# Editing an antibody Fv against an OmpR family regulator

The target was the DNA-binding response OmpR family regulator from Salinibacter ruber.

Target sequence: MNDTQARILLIEGNEVHARATRNCLEKWHDVVLSSSVEEALDRFVPSDFDLLIIDWRLPGESGLSFAHDLQEGLGGEDLPIMMQTSEDRAKYVREAVEAGVDDYVVKPVRCETLRERVALLLEPSPACPQIAL

Starting Fv, numbered sequentially along each chain: VH: DVQLQESGPSLVKPSQTLSLTCSVTGDSITSNDWSWIRKFPGNRLEYMGYVSDSGSAYYNPSLKSRISITRDTSKNQYYLDLNSVTTEDTATYYCANDLLSYWGQGTLVTVSA VL: DIVLTQSPATLSVTPGNSVSLSCRASQSVYFILHWYQQKSHESPRLLIKYISELDSGIPSRFRGRGRGTRFRLSINSVETEDFGMYFCQQTLTPNSTFGGGTKLEIK

Predicted structure:
Amino acid sequence: MNDTQARILLIEGNEVHARATRNCLEKWHDVVLSSSVEEALDRFVPSDFDLLIIDWRLPGESGLSFAHDLQEGLGGEDLPIMMQTSEDRAKYVREAVEAGVDDYVVKPVRCETLRERVALLLEPSPACPQIAL
Amino acid sequence: DVQLQESGPSLVKPSQTLSLTCSVTGDSITSNDWSWIRKFPGNRLEYMGYVSDSGSAYYNPSLKSRISITRDTSKNQYYLDLNSVTTEDTATYYCANDLLSYWGQGTLVTVSA
Amino acid sequence: DIVLTQSPATLSVTPGNSVSLSCRASQSVYFILHWYQQKSHESPRLLIKYISELDSGIPSRFRGRGRGTRFRLSINSVETEDFGMYFCQQTLTPNSTFGGGTKLEIK
């Protein structure tokens, strides 16, 4: 593992989208794929990662529900969460922020945009607590 | 493709109610939240409020209780009623979807005696 | 209300040059900031949603950046069709607000 690289958990039920997202990021980061929240938790502990990228709509538990669970019971304020979804309506974005989501990216997203947004979430910020980002 | 079109009077007298209609094609009005925005002389934009996909409405507090936004799902239309207008309500009125990616063409409403 | 302050109010530029427009929020709007263009006699047009995501059909010479309370819209190599008004908007709150606008005009 490189000293400057992050370990990213990507939870995405669509295999094509999952590979596309990993391809955008894997030169710079260690991207670990899971197809569902349940599969991810069978294999990993969320605290082992520097960033969660998660789709809203998943088989099983939704990405929104999992973000909420992390905020309430797992010390989720230490794990930045990026929601990556096709849903762009303002009320749903506000709902995601209330659940503890730190960034929200509407599919389809350009790799350059995705890399920039990931880099922002991985920066330590003395003026902006992890939950405010 | 979604299209919105405003209709209604272009001239309203002070103290009357300004009533506008937005006709929506290419999407069901129950599938989105639908907004009214106005642009004053001098290029200031004001978000007026919306009617949600459930039929509930949200109103800009600056419009107090003068505003009503309603819909008719059978006509695929939603409406703006602004009560007790003054000359300060002269503006171009736009209808738009949520996140304002689709806008109507706008209708200038002049409030004058 | 969250106040959005845009600067400069007017920006004169020769086509081919690049510009940057600023939008500052009175409190953090996180990533929930959008940019619109309005040309003369047209309705507003969504350019950029959520800081940096270009809307469909928007040329790549437009680029958004920022976070929290400070945001910028950049236009690389301004073209003649780019002149007009530019507005930022926050939708963090249901009482959404717009900036006062920047007029981009030919020098």

All structures and binding outcomes described here were predicted computationally, not measured.

## Round 1: heavy Asn32Gln and Asp53Gln, light Phe31Asp

Glutamines went in place of heavy Asn32 and Asp53, and aspartate in place of light Phe31. Asn32 had grazed target Arg89, Asp53 had formed salt bridges with target Arg89 and Lys91, and Phe31 had rested against target Val93, Val97, Asp102, Asp103 and Tyr104.

By the score, the variant was far inferior to the starting design, which remained the baseline. It could not be placed reliably on the target. A carboxylate probably suited neither the valines nor the aspartates around the old phenyl ring, though the edits were not tested separately.

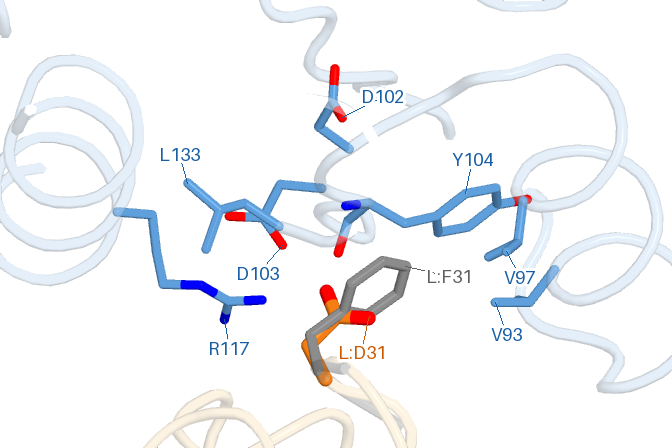
Light Phe31Asp laid onto the earlier pose near target Val93, Val97 and Tyr104, with the old side chain gray, the new one orange and target residues blue. Only one of the repeated predictions is pictured each time, with dashes for its possible hydrogen bonds; some don't hold up in repeat predictions, and the text doesn't count them.

## Round 2: heavy Leu99Pro

The single edit was proline in place of heavy Leu99, a CDR-H3 residue lying against target Asp88.

This proved superior by the score and became the baseline. Proline kept the same contact, while light Tyr30 picked up target Cys128, Pro129 and Ile131. The ring may have helped by restricting the loop's backbone.

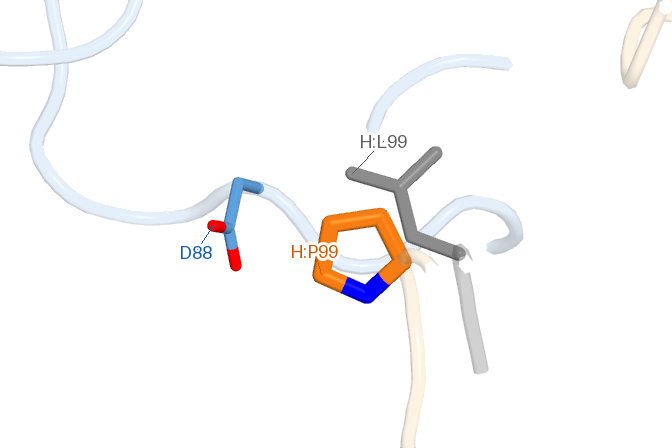
Heavy Leu99Pro beside target Asp88.

## Round 3: heavy Ser52Asp, light Ile32Leu

Aspartate came in place of heavy Ser52, which had scarcely reached target Lys91, and leucine in place of light Ile32, which had leaned on target Val93.

The pair was superior by the score and was carried forward. Heavy Asp52 formed a salt bridge with Lys91, light Leu32 stayed on Val93, and light Ile51 now met target Arg117. Another acid beside the lysine was a plausible benefit, but the leucine could also have contributed.

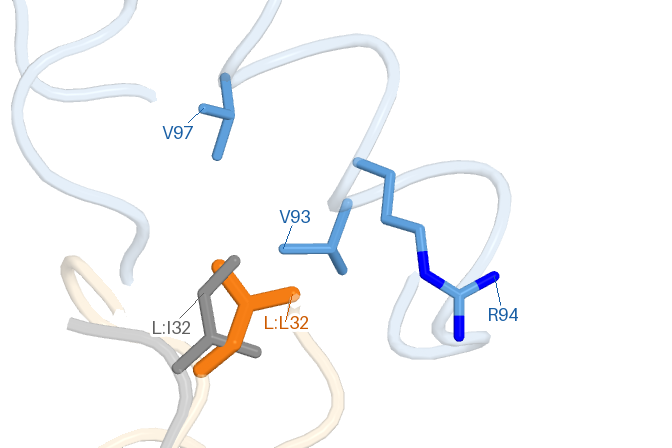
Light Ile32Leu with target Val93, Arg94 and Val97.

## Round 4: heavy Tyr50Lys, light Glu53Asp and Leu92Lys

This round put lysines in place of heavy Tyr50 and light Leu92, and aspartate in place of light Glu53. Tyr50 had brushed target Arg94, to which the Leu92 backbone was hydrogen-bonded. Glu53 had sat loosely near target Val105, Val106 and their neighbours.

The result was far inferior by the score and was discarded. No dependable pose emerged, although two new positive charges near Arg94 suggested repulsion.

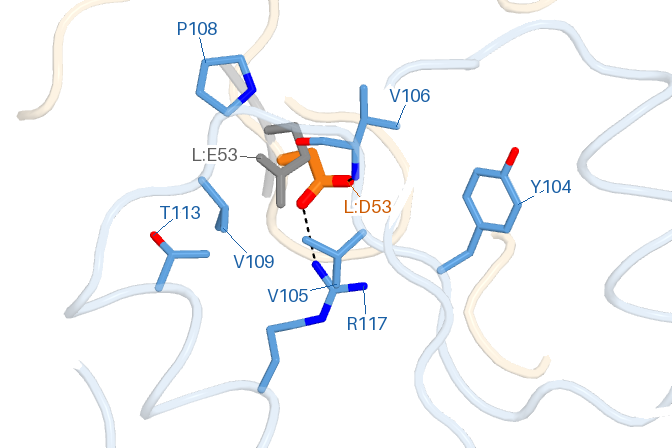
Light Glu53Asp near target Val105, Val106, Pro108 and Arg117.

## Round 5: heavy Asp98Gly

Glycine was tried in place of heavy Asp98, which had lain against target Arg89 and hydrogen-bonded to the backbone of target Ala90.

Far inferior by the score, this edit was dropped. Glycine made no lasting contact, and the salt bridge from heavy Asp33 to target Lys91 disappeared too. The aspartate probably anchored CDR-H3, a job that glycine, flexible and without a side chain, could not do.

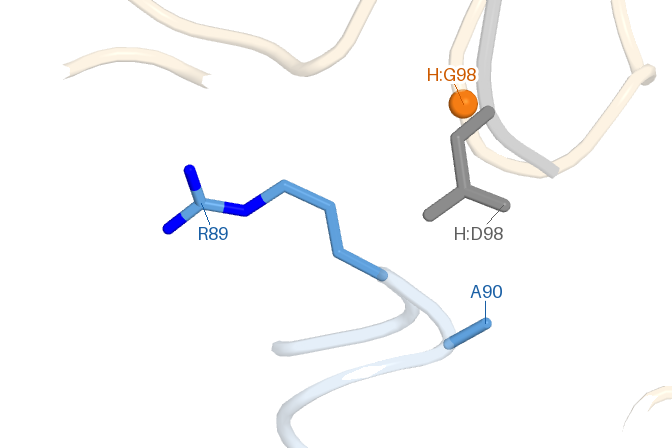
Heavy Asp98Gly with target Arg89 and Ala90.

## Round 6: heavy Asp52Thr and Pro99Gly, light Ile51Val

Threonine went in place of heavy Asp52, glycine in place of heavy Pro99, and valine in place of light Ile51. Their target partners had been Lys91, Asp88 and Arg117, respectively.

The baseline stood, as the combination was inferior by the score. Threonine only skimmed Lys91, and neither glycine nor valine held a steady contact. Losing the charge pair, the packing or both could have accounted for it.

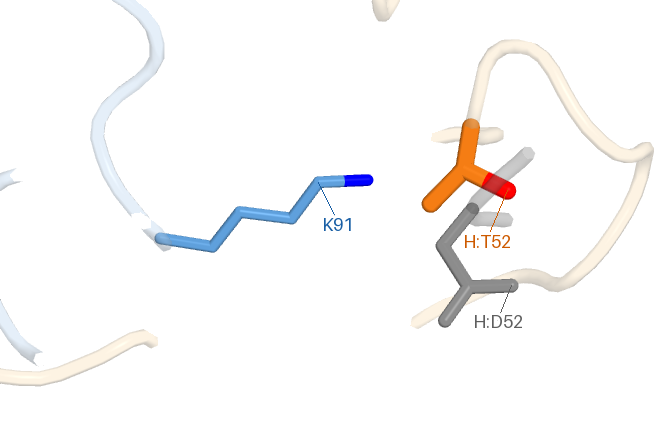
Heavy Asp52Thr beside target Lys91.

## Round 7: light Tyr50Asp

Next came aspartate in place of light Tyr50 in CDR-L2. The tyrosine had packed against target Asp88, Val93 and Val106, hydrogen-bonded to the Asp88 backbone, and used its own backbone to bond with target Arg117.

On the score this was far inferior, and it was not kept. Of those contacts, only the Arg117 bond survived. A short, charged side chain apparently could not replace a ring that covered the valines and reached the target's main chain.

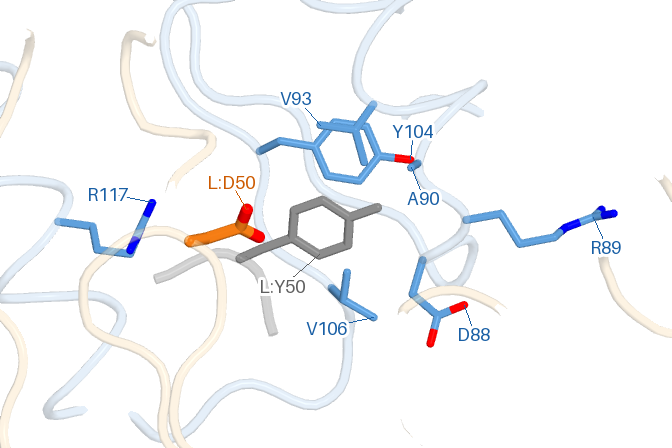
Light Tyr50Asp among target Asp88, Val93, Val106 and Arg117.

## Round 8: light Tyr50Trp, Thr91Ala and Thr93Met

The light chain received tryptophan in place of that same Tyr50, alanine in place of Thr91, and methionine in place of Thr93. Thr91 had bonded through its backbone to target Arg94, which Thr93 only grazed.

The set was rejected as far inferior by the score, and its position on the target was uncertain. Tryptophan's greater bulk and missing hydroxyl may have spoiled the fit, but the CDR-L3 edits could not be excluded.

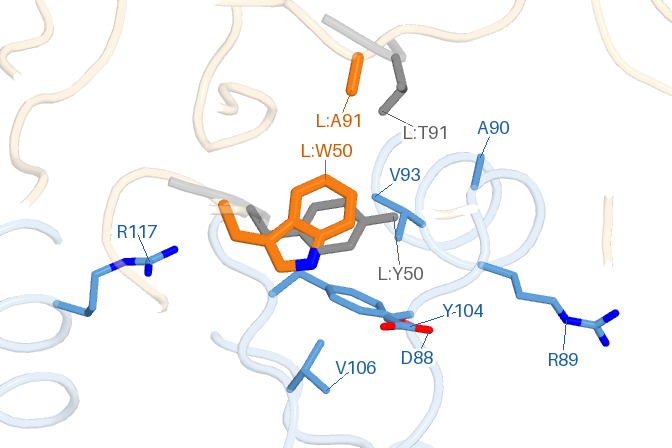
Light Tyr50Trp and Thr91Ala with target Asp88, Ala90, Val93 and Val106.

## Round 9: heavy Asn32His

Histidine was put in place of heavy Asn32, a CDR-H1 residue at the fringe of target Arg89.

It came out inferior by the score, so asparagine stayed. Histidine found no stable partner, and heavy Asp98 and light Tyr50 lost their packing against target Arg89 and Asp88, respectively. The larger ring perhaps disturbed how the loops were seated.

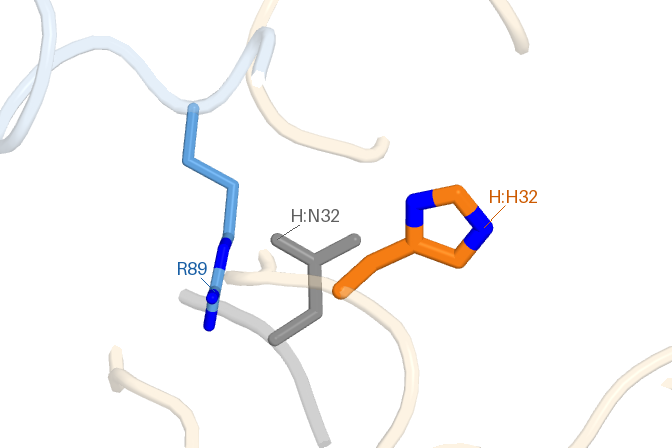
Heavy Asn32His near target Arg89.

## Round 10: light Thr93Asp

Here aspartate stood in place of light Thr93, which had made only glancing contact with target Arg94.

The variant was about level by the score, leaving the baseline unchanged. Aspartate likewise hardly reached the arginine, and without a salt bridge the charge seemed to add little.

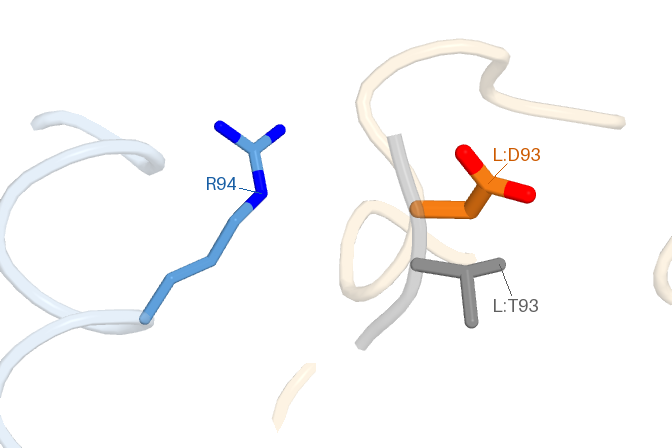
Light Thr93Asp near target Arg94.

## Round 11: light Glu53Gln

Glutamine went in place of light Glu53, which had lightly touched target Val105, Val106, Pro108, Val109, Thr113 and Arg117.

Superior by the score, it entered the baseline. Glutamine packed against Val106 and hydrogen-bonded to the backbones of Val106 and Pro108. An amide can donate hydrogen bonds to carbonyls where a carboxylate cannot, which likely outweighed the loss of a salt bridge between light Lys49 and target Asp88.

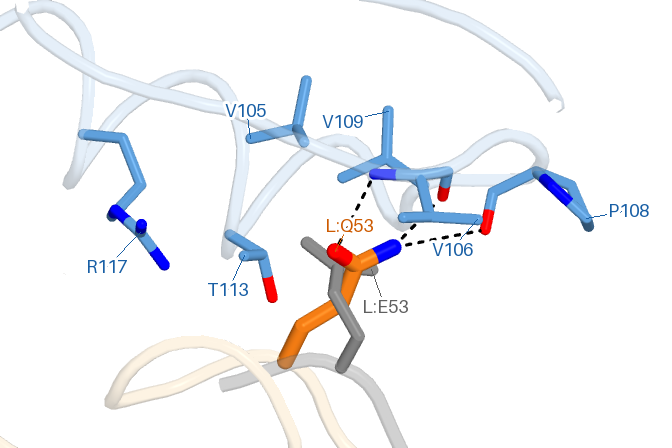
Light Glu53Gln with target Val105, Val106 and Pro108.

## Round 12: heavy Asp98Glu and Pro99Leu, light Gln53Asp

The edits were glutamate in place of heavy Asp98, leucine in place of heavy Pro99, and aspartate in place of light Gln53. The heavy pair had engaged target Asp88 through Ala90, and the glutamine target Val106 and Pro108.

This design was far inferior by the score and was set aside. Heavy Glu98 touched Ala90 without the hydrogen bond, heavy Leu99 still met Asp88, and light Asp53 scarcely reached Val106. Lost bonds to the target backbone probably compounded the cost of giving up proline.

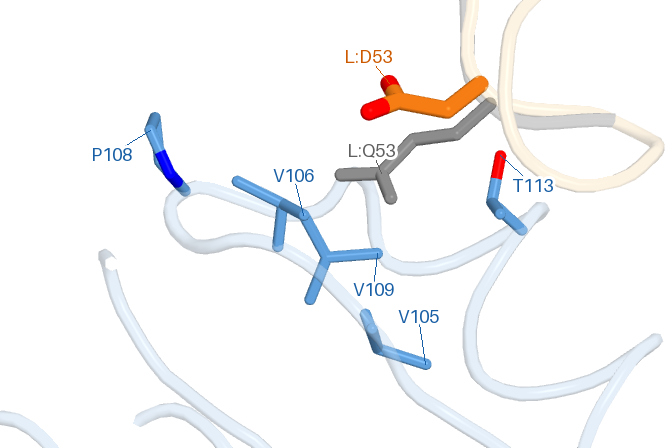
Light Gln53Asp near target Val105, Val106 and Pro108.

## Round 13: light Lys49Ile, Ile51Met and Thr91Val

The light chain took isoleucine in place of framework Lys49, methionine in place of Ile51, and valine in place of Thr91. By then Lys49 only brushed target Asp88 and Val106, Ile51 skimmed target Arg117, and the Thr91 backbone bonded to target Arg94.

Together they were superior by the score and were adopted. Ile49 settled against Val106 and Met51 against Arg117, while Val91 kept the backbone bond and added contact with target Ala90. Closer nonpolar packing was the likely reason, though no single edit could be credited.

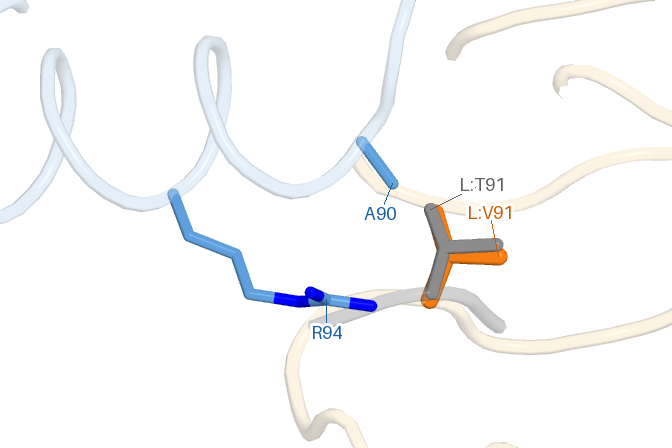
Light Thr91Val with target Ala90 and Arg94.

## Round 14: heavy Asn32Asp and Asp53Ile, light Leu92Tyr

Aspartate came in place of heavy Asn32, isoleucine in place of heavy Asp53, and tyrosine in place of light Leu92. Asn32 had grazed target Arg89, Asp53 had paired with target Arg89 and Lys91, and the Leu92 backbone had bonded to target Arg94.

The score was essentially unchanged, and the baseline was retained. Ile53 packed against Arg89, while Asp32 and Tyr92 of the binder made only marginal contact. Salt bridges were lost, and light Arg67 newly met target Ile131. The contacts did not clearly explain the tie.

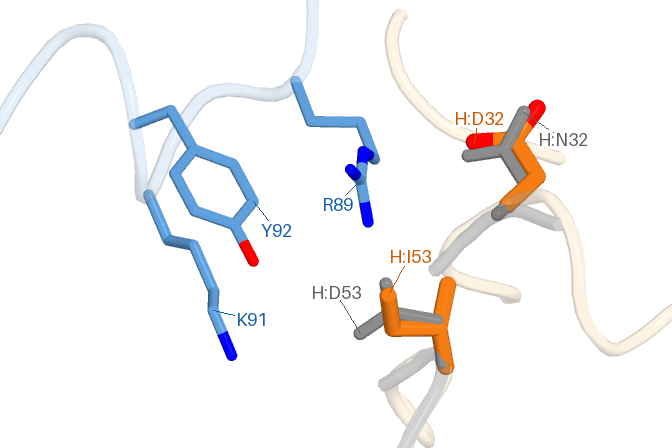
Heavy Asp53Ile and Asn32Asp near target Arg89, Lys91 and Tyr92.

## The final design and what the target wanted

The best design came from round 13 and was far superior to the start by the score. It carried heavy Asp52 and Pro99 with light Leu32, Ile49, Met51, Gln53 and Val91.

Final sequence: VH: DVQLQESGPSLVKPSQTLSLTCSVTGDSITSNDWSWIRKFPGNRLEYMGYVDDSGSAYYNPSLKSRISITRDTSKNQYYLDLNSVTTEDTATYYCANDPLSYWGQGTLVTVSA VL: DIVLTQSPATLSVTPGNSVSLSCRASQSVYFLLHWYQQKSHESPRLLIIYMSQLDSGIPSRFRGRGRGTRFRLSINSVETEDFGMYFCQQVLTPNSTFGGGTKLEIK

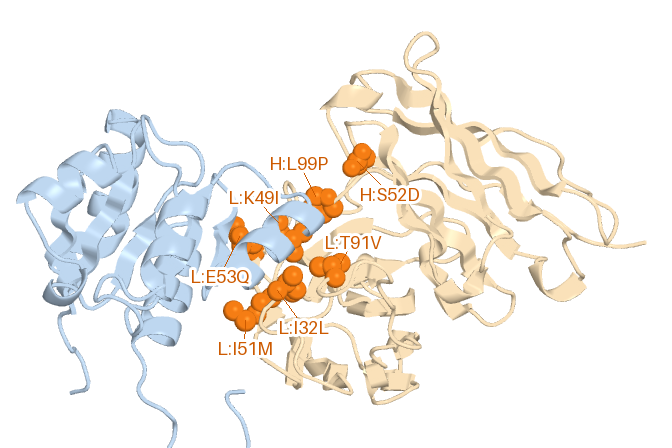
The whole final complex, with the target pale blue, the binder pale orange and side chains that differ from the start as orange spheres.

On the heavy chain, the predictions favored aspartates at 33, 52 and 53 facing target Arg89 and Lys91, although position 53 tolerated isoleucine alongside other edits. They also favored heavy Asp98 bonding to the target's Ala90 backbone, followed by proline at 99.

On the light chain, they favored aromatic Phe31 and Tyr50 over the target surface formed by Val93, Val97 and Val106, with nonpolar side chains at light 32, 49, 51 and 91. A neutral amide suited light 53, and the CDR-L3 backbone supplied the hydrogen bonds to target Arg94.

The clearest things to avoid for predicted binding were glycine at heavy 98, aspartate at light 50 and, less severely, histidine at heavy 32. Aspartate at light 31 or 53, tryptophan at light 50 and lysines near target Arg94 also looked unfavorable, but were seen only in combinations.